# Reading a nanobody interface one edit at a time

The target is an Hpt domain-containing protein from Pseudomonas, and the binder is a nanobody. Residues in both are numbered sequentially along the chains shown.

Target sequence: MLVSLMNEAREDGALLEQALASADAPLVMERLHRLVGSLAFVGGADLERHGEQLIAQVQVYGLVASTPQLHAFQRNLQVYITYLSRL

Starting nanobody, the first baseline: QVQLVETGGGLVQAGGSLRLSCAASGNISGVYVMGWFRQAPGKQRELVAAITRRGVAIYADSVKGRFTISRDNTKGSVYLQMNSLKPEDTAVYYCAAFSIDSSGRTSRYWGRGTQVTVSS

Here is the predicted structure of the unmutated complex.
Amino acid sequence: MLVSLMNEAREDGALLEQALASADAPLVMERLHRLVGSLAFVGGADLERHGEQLIAQVQVYGLVASTPQLHAFQRNLQVYITYLSRL
Amino acid sequence: QVQLVETGGGLVQAGGSLRLSCAASGNISGVYVMGWFRQAPGKQRELVAAITRRGVAIYADSVKGRFTISRDNTKGSVYLQMNSLKPEDTAVYYCAAFSIDSSGRTSRYWGRGTQVTVSS
């Protein structure tokens, strides 16, 4: 059911936000992988691709250099989850 | 351990093309991101392109529109198509693999490198 999958994506997004606040690079990577997986099931292809780019970017450049883009991603995620909740 | 072997380097005229290949072997099950870095004499090693297991790529600004990275997950191979080559692209090109363990920790592996020389 879509509501259950949306809740999983919302939860994974909140976990990513917490990991970012703690500046824990391994945890951020784990949460990104989970979230991208969740987004695949709720039809968020653009966000899924963006999250994948961030996985590559964090591995290559590190968390500090990637933090602004991760925050932008979080904002886009919130917009998308809100959109889904009103369908 | 992951072993990486690059092929396809060489000498090419400016404006020409080359295709680099990298074969990964060993314990590659954890390798999510693969890519290419380059190092010119006297400069630091810099990213050229990277690609995830799901085929999503990032590029350095200096190569966008000219270089394309691709990946064959079944062979454990990554490729770099380099078009419209410039003398500034002259460098040793290194294949890189990034593995992730179950806790999200990253290990980085390098190939020996392959020389690309672009003459005017």
């Amino acid at each position: 059911m879509l509501v259950s999958l949306m809740n999983e994506a919302r939860e994974d997004g909140a976990l990513l936000e917490q990991a970012l606040a703690s500046a824990d690079a391994p945890l951020v990577m784990e949460r990104l992988h989970r979230l991208v997986g969740s987004l695949a099931f709720v039809g968020g292809a653009d966000l899924e691709r963006h999250g994948e780019q961030l996985i590559a970017q964090v591995q290559v450049y590190g968390l500090v250099a990637s933090t602004p883009q991760l925050h932008a991603f979080q904002r886009n995620l919130q917009v998308y989850i809100t959109y889904l909740s009103r369908l | 351990q992951v072993q990486l072997v690059e092929t396809g380097g060489g000498l090419v005229q400016a404006g020409g093309s080359l295709r680099l290949s990298c074969a990964a072997s060993g314990n590659i099950s954890g390798v999510y991101v693969m890519g290419w870095f380059r190092q010119a004499p006297g400069k630091q090693r810099e990213l050229v392109a990277a690609i995830t297991r799901r085929g999503v790529a990032i590029y350095a600004d200096s190569v966008k529109g000219r270089f394309t990275i691709s990946r064959d997950n079944t062979k454990g191979s990554v490729y770099l198509q380099m078009n419209s080559l410039k003398p500034e692209d002259t460098a040793v090109y290194y294949c890189a693999a990034f593995s992730i363990d179950s806790s999200g920790r990253t290990s980085r592996y390098w190939g020996r490198g392959t020389q690309v020389t672009v003459s005017s």

Every structure and every binding change below comes from a computational model judging predicted interfaces, not from a measurement.

## Round 1: V56F with I58L

What is the expected binding outcome of changing Val56 to Phe and Ile58 to Leu together? Likely impaired, and by a wide margin, so the starting design remains the baseline.

Both residues sit in CDR2. In the baseline, the binder's Val56 packs against the target's Arg49, Glu52 and Gln53, while its Ile58 lies against Gln53, Ala56 and Gln57. With both edits in place, the model no longer settles on a pose it trusts, so there are no new contacts to compare. One possible reason is that Phe is much larger than Val and adds no polar group beside two charged target residues. The pair was tried together, though, so the loss can't be pinned on either edit.

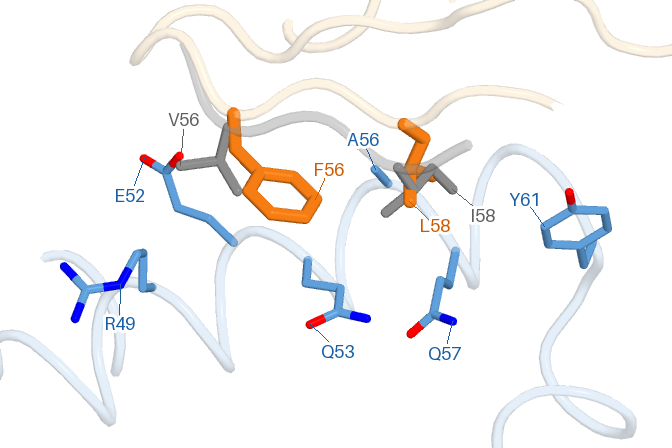
V56F and I58L in CDR2, old side chains in gray and new ones in orange, near the target's Arg49, Glu52, Gln53, Ala56, Gln57 and Tyr61 in blue. Dashes in these pictures mark polar contacts in a single prediction; the description keeps to bonds found in a majority of the models.

## Round 2: S103I

Is it correct to say that S103I outperforms the baseline in binding the target? Incorrect; predicted performance is about on par, and the baseline stays as it was.

Ser103 is in CDR3, where it makes only slight contact with the target's Pro26. Ile103 touches Pro26 and Leu27, just as lightly. Elsewhere in the loop, the binder's Thr106 now packs against the target's Gln59. Swapping a small polar side chain for a larger greasy one probably matters little here because the position has so little contact with the target in either form.

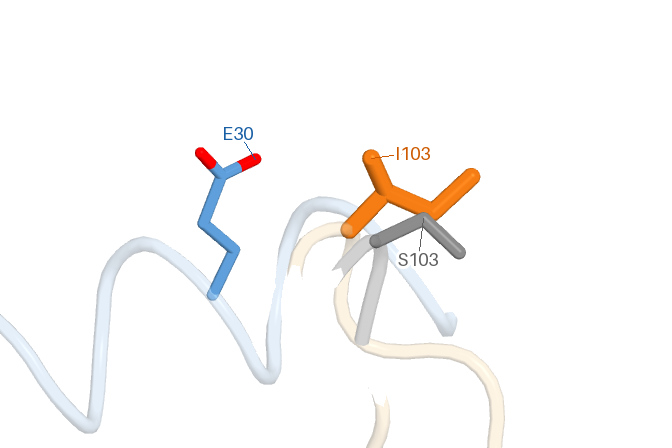
S103I in CDR3, with the target's Glu30 drawn nearby.

## Round 3: T52L

Is T52L tolerated without loss of affinity? No, the prediction is that much of it is lost, and the baseline is unchanged.

Thr52, in CDR2, hydrogen-bonds to the target's Glu52. With Leu in its place, the model finds no binding pose it can stand behind. The likely reason is simple: Leu is close to Thr in size but has no polar group on its side chain, so it can't offer a hydrogen bond to a charged Glu.

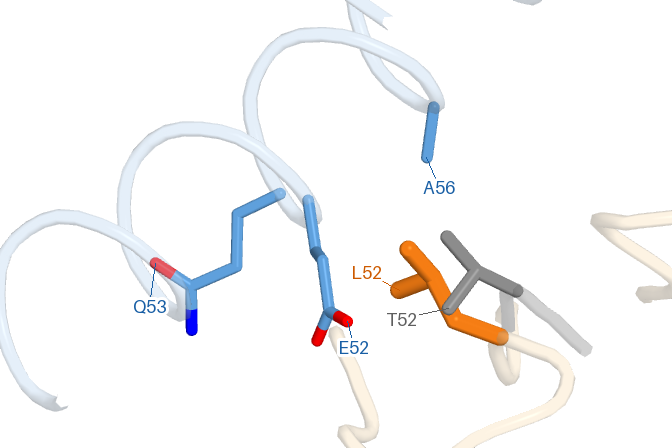
T52L in CDR2, beside the target's Glu52, Gln53 and Ala56.

## Round 4: I58F

Is the interaction with the target likely to be reinforced by I58F? No, it is likely undermined, and severely, so the edit is not carried forward.

This round returns to Ile58 in CDR2, now changed alone. In the baseline it packs against the target's Gln53, Ala56 and Gln57. Phe58 leaves the model without a reliable pose. Phe is just as hydrophobic as Ile but bulkier and flat, so a plausible reading is that this spot has limited room for a large ring.

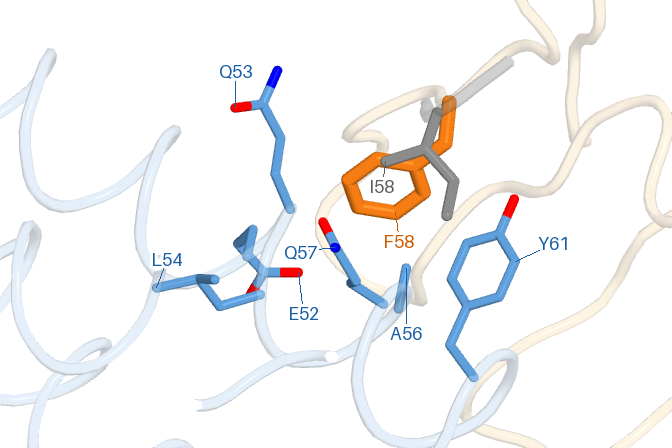
I58F laid onto the earlier design's pose, near the target's Glu52, Gln53, Leu54, Ala56, Gln57 and Tyr61.

## Round 5: R54L with F98I

How does the variant carrying both R54L and F98I fare against the target compared with the baseline? It is predicted to fare much worse, and the baseline holds.

The two residues are in different loops. Arg54, in CDR2, forms salt bridges with the target's Glu48 and Glu52 and also packs on Glu52. Phe98, in CDR3, packs against the target's Gln59 and Val60. No dependable pose survives the double change. Leu removes the positive charge that faces two acidic residues, which may well be costly, while Ile removes an aromatic ring. This round can't say how the damage divides between them.

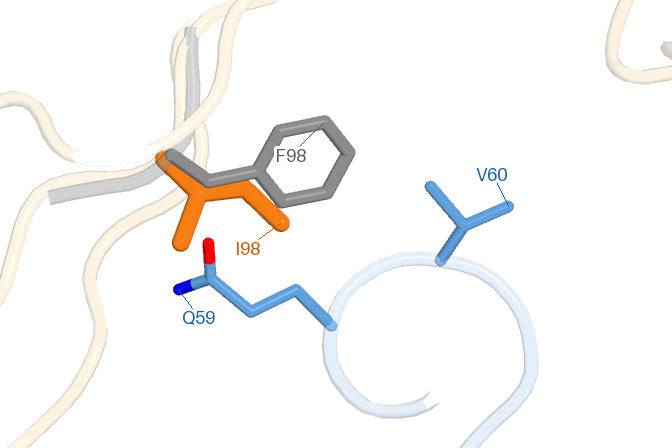
F98I laid onto the earlier design's pose, with the target's Gln59 and Val60.

## Round 6: Y32S

Is Y32S harmful or helpful? Harmful, according to the prediction, though the pose survives. The baseline stays put.

Tyr32, in CDR1, does two jobs: it packs against the target's His33 and Ile55, and it hydrogen-bonds to Glu52. Ser32 does neither, making a hydrogen bond to the target's Gln59 instead. In CDR3, the binder's Ile100 gains packing on Met29 and Thr106 gains packing on Gln59. Those gains don't appear to make up for what is lost. Ser is polar but small, and it probably can't replace the broad surface of an aromatic ring.

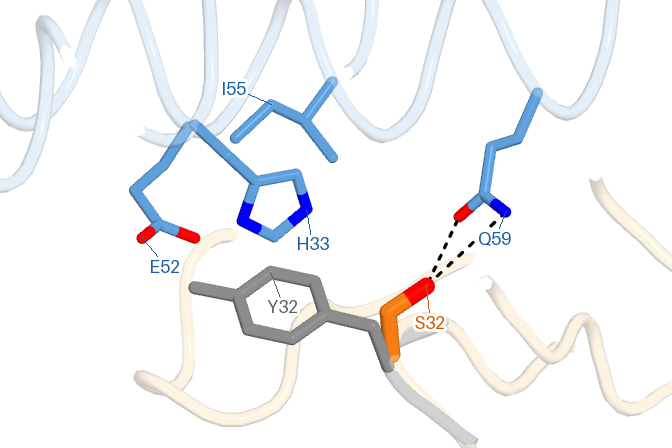
Y32S in CDR1, among the target's His33, Glu52, Ile55 and Gln59.

## Round 7: S99T

What is the expected binding outcome of S99T relative to the baseline? Likely improved, so Thr99 is kept and this variant becomes the new baseline.

Ser99 is in CDR3 and only grazes the target's Gln59. In the new model, the backbone of Thr99 hydrogen-bonds to that same Gln59. Nearby, the binder's Ile100 now packs on the target's Met29, and Thr106 packs on Gln59. Because the new bond comes from the backbone, Thr's extra methyl group would be helping indirectly at most, perhaps by favoring a slightly different loop shape. The contacts show a better-engaged CDR3 but don't prove why.

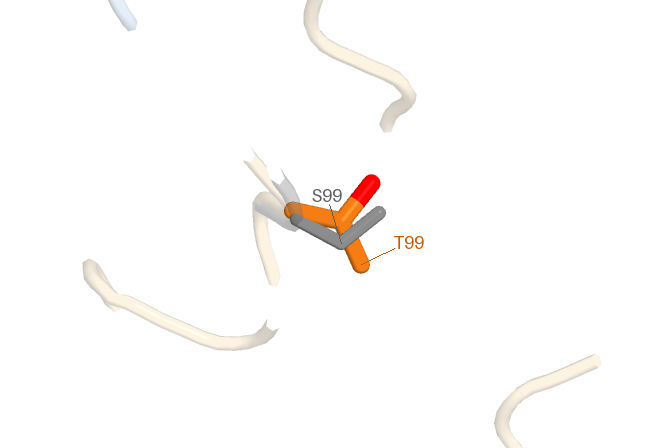
S99T in CDR3, where no target residue is close enough to be drawn.

## Round 8: I100Y

Does I100Y outperform the new baseline in binding the target? No; it is predicted to underperform, and Ile100 stays.

Ile100 packs on the target's Met29 from CDR3. Tyr100 keeps that contact and adds His33, which on its own looks like a gain. But two neighbors in the same loop let go: Arg105 no longer packs on the target's Pro26, and Thr106 no longer packs on Gln59. The larger side chain may be crowding the loop, so that one wider contact comes at the expense of others.

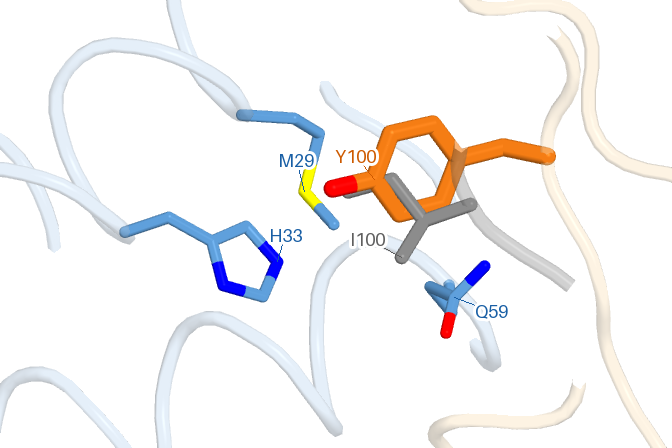
I100Y in CDR3, near the target's Met29, His33 and Gln59.

## Round 9: V56I

Is V56I tolerated without loss of affinity? No, some loss is predicted, and Val56 remains in the baseline.

This is the CDR2 position from the first round, now edited alone. Val56 packs on the target's Arg49, Glu52 and Gln53, and Ile56 packs on exactly the same three. The contacts therefore don't explain the drop. What can be said is that Ile adds only hydrophobic bulk, which seems to bring no benefit beside such polar and charged neighbors.

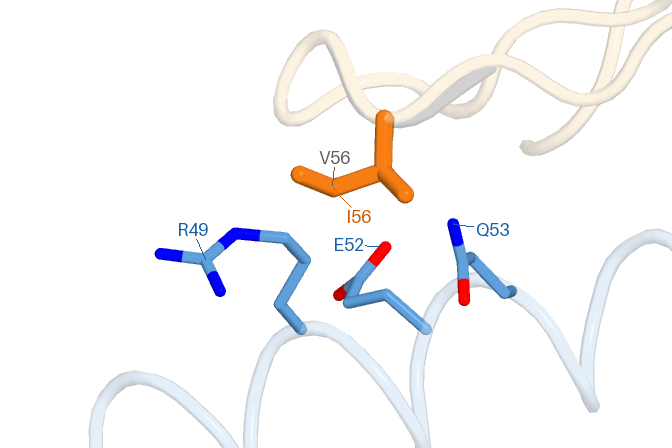
V56I in CDR2, against the target's Arg49, Glu52 and Gln53.

## Round 10: V56Y

Is the interaction with the target likely to be reinforced by V56Y? Yes, the prediction favors it, and Tyr56 joins Thr99 in the new baseline.

At the same CDR2 position, Val56 packs on the target's Arg49, Glu52 and Gln53. Tyr56 packs on Glu48, Arg49 and Glu52, shifting toward the charged residues. Next to it, the backbone of the binder's Ala57 gains a hydrogen bond to Gln53. Tyr is both large and partly polar, a combination that probably suits a charged surface better than a purely greasy side chain does.

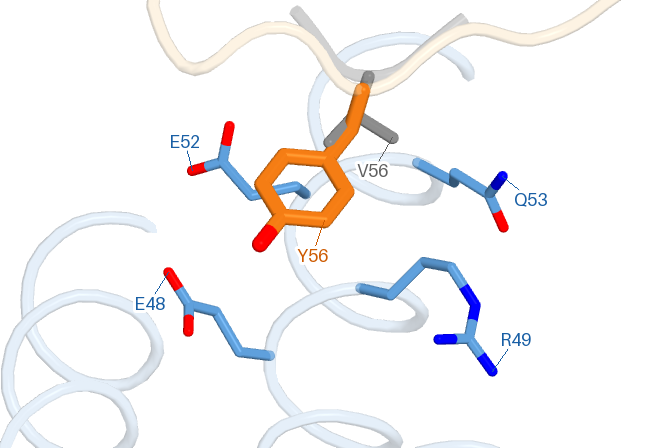
V56Y in CDR2, with the target's Glu48, Arg49, Glu52 and Gln53.

## Round 11: F98Y

How does F98Y fare against the target compared with the baseline? It is expected to fare worse, so Phe98 is retained.

Phe98 sits in CDR3 and packs on the target's Gln59 and Val60. Tyr98 packs on both as well, and the binder's Tyr56 even picks up a hydrogen bond to Glu48. Nothing in these contacts accounts for the decline. One possibility is that the added hydroxyl is poorly placed against the hydrophobic Val60.

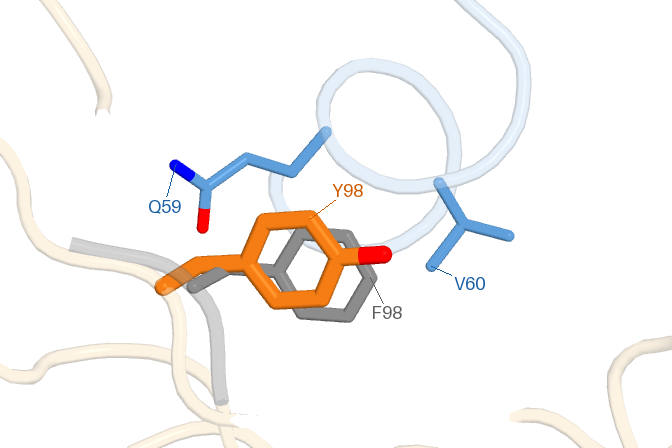
F98Y in CDR3, facing the target's Gln59 and Val60.

## Round 12: R54N

Is R54N harmful or helpful? Harmful, and strongly so by prediction; the baseline keeps Arg54.

In the current baseline, this CDR2 Arg forms a salt bridge with the target's Glu48 and packs on Glu52. Asn54 leaves no pose the model is sure of. Asn is polar, but it is shorter than Arg and carries no charge, so it can't form a salt bridge with an acidic partner. Here the position is tested by itself, and the cost is still large.

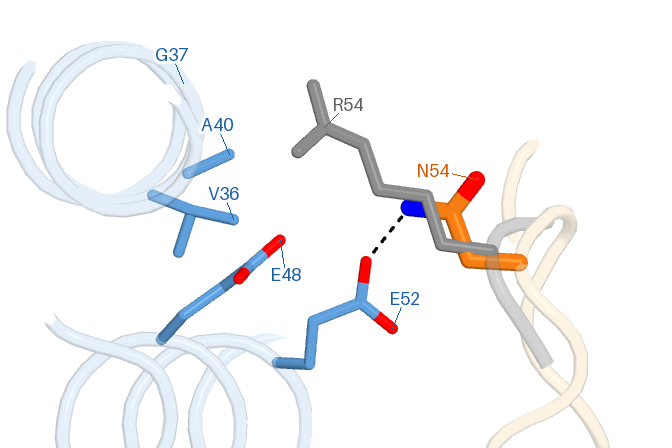
R54N in CDR2, with the target's Val36, Gly37, Ala40, Glu48 and Glu52.

## Round 13: Y56T

What is the expected binding outcome of replacing the newly adopted Tyr56 with Thr? Likely impaired, by a large margin, and Tyr56 stays.

Tyr56 packs on the target's Glu48, Arg49 and Glu52. Thr56 reaches only Glu52 and Gln53, and the hydrogen bond from the backbone of the binder's Ala57 to Gln53 disappears. Thr has a hydroxyl, as Tyr does, but lacks the ring. Polarity without size appears not to be enough at this position.

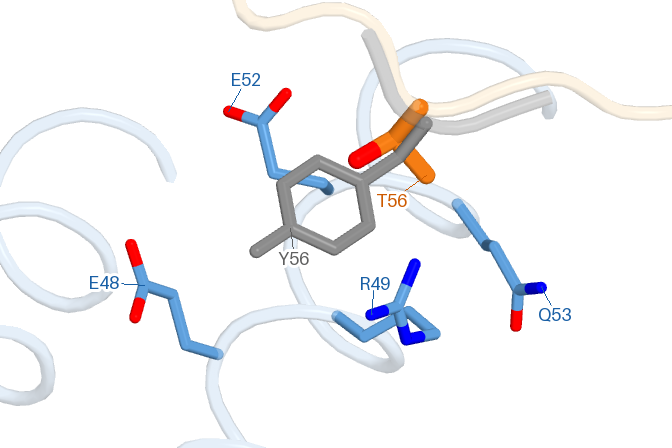
Y56T in CDR2, among the target's Glu48, Arg49, Glu52 and Gln53.

## Round 14: A57T with F98Q

Does the variant combining A57T and F98Q outperform the baseline? No; it is predicted to fall far short, and neither edit is kept.

In CDR2, the backbone of Ala57 hydrogen-bonds to the target's Gln53. In CDR3, Phe98 packs on Gln59 and Val60. With both changed, the model commits to no pose. Gln is polar and has no aromatic ring, which makes it a doubtful partner for Val60, but Thr57 changed at the same time, so the blame can't be assigned.

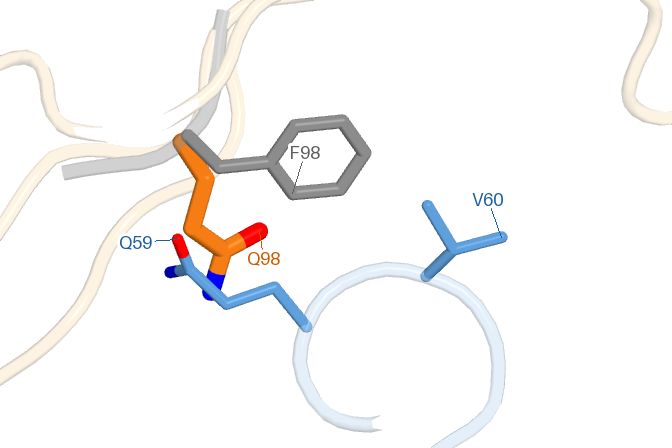
F98Q laid onto the earlier design's pose, with the target's Gln59 and Val60.

## Round 15: A57S

Is A57S tolerated without loss of affinity? Yes, predicted affinity is about unchanged. With no gain to bank, the baseline keeps Ala57.

The backbone of residue 57 hydrogen-bonds to the target's Gln53 with either side chain. The one recorded loss is in CDR3, where the binder's Thr106 stops packing on Gln59. Ser is only slightly larger than Ala, so it likely leaves the backbone free to do the same job.

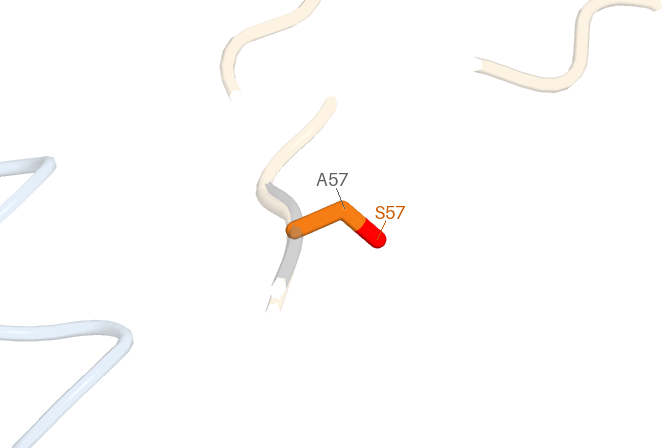
A57S in CDR2, where no target residue is close enough to be drawn.

## Round 16: I28T with I100L

Is the interaction likely to be reinforced by I28T and I100L together? Yes, the pair is predicted to bind better, and both edits enter the baseline.

Residue 28, in CDR1, has no steady contact with the target as either Ile or Thr. Residue 100, in CDR3, packs on the target's Met29 and His33 both before and after. The visible change is at the binder's Thr106, which trades packing on Gln59 for a hydrogen bond to it. Leu is as greasy as Ile but differently branched, which might let the loop settle differently. Still, the two edits arrived together, and neither can claim the gain.

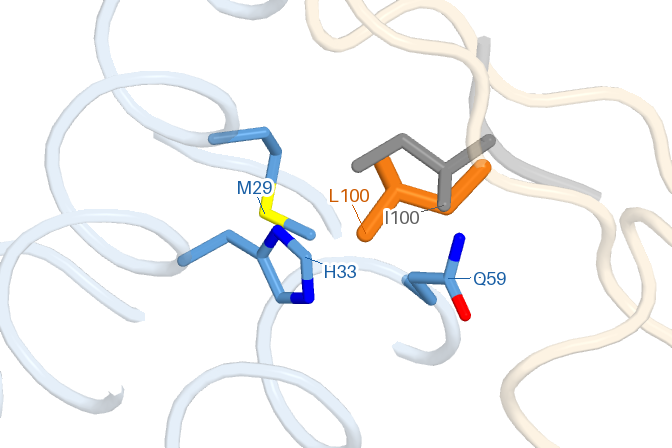
I100L in CDR3, near the target's Met29, His33 and Gln59.

## The design that comes out ahead

The last baseline is the best design overall, predicted to bind far better than the start. It carries I28T, V56Y, S99T and I100L.

Final nanobody: QVQLVETGGGLVQAGGSLRLSCAASGNTSGVYVMGWFRQAPGKQRELVAAITRRGYAIYADSVKGRFTISRDNTKGSVYLQMNSLKPEDTAVYYCAAFTLDSSGRTSRYWGRGTQVTVSS

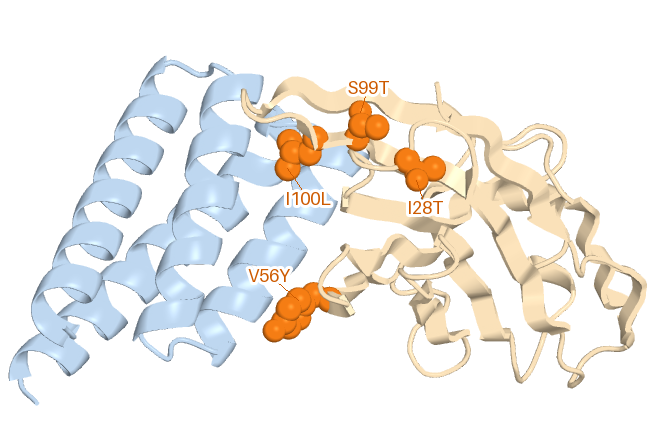
The whole final complex, with the target in pale blue, the binder in pale orange and the side chains that differ from the start shown as orange spheres.

## What this target wants from a binder

The predictions favor a CDR2 built for an acidic, polar helix surface. Position 54 wants the positive charge of Arg near the target's Glu48 and Glu52; neutral Asn does badly there. Position 52 wants a side chain that can hydrogen-bond to Glu52, as Thr does and Leu can't. Position 56 favors Tyr, large and partly polar, over Val, Ile or Thr; Phe was tried there only alongside another edit. Position 58 favors Ile and argues against Phe, while Leu remains unresolved for the same reason. At 57, a small residue such as Ala or Ser leaves the backbone bond to Gln53 intact.

In CDR1, Tyr32 combines aromatic packing on His33 and Ile55 with a hydrogen bond to Glu52, and Ser is a poor substitute.

In CDR3, position 98 favors Phe against Gln59 and Val60; even Tyr is predicted to cost something. Thr is preferred to Ser at 99, where the backbone meets Gln59. At 100, an aliphatic side chain near Met29 and His33 looks safer than Tyr, with Leu promising but not proven apart from I28T. Position 103 matters little.

Above all, avoid giving up charge or hydrogen bonding opposite Glu48 and Glu52, and don't assume that more bulk or more contacts will mean tighter predicted binding.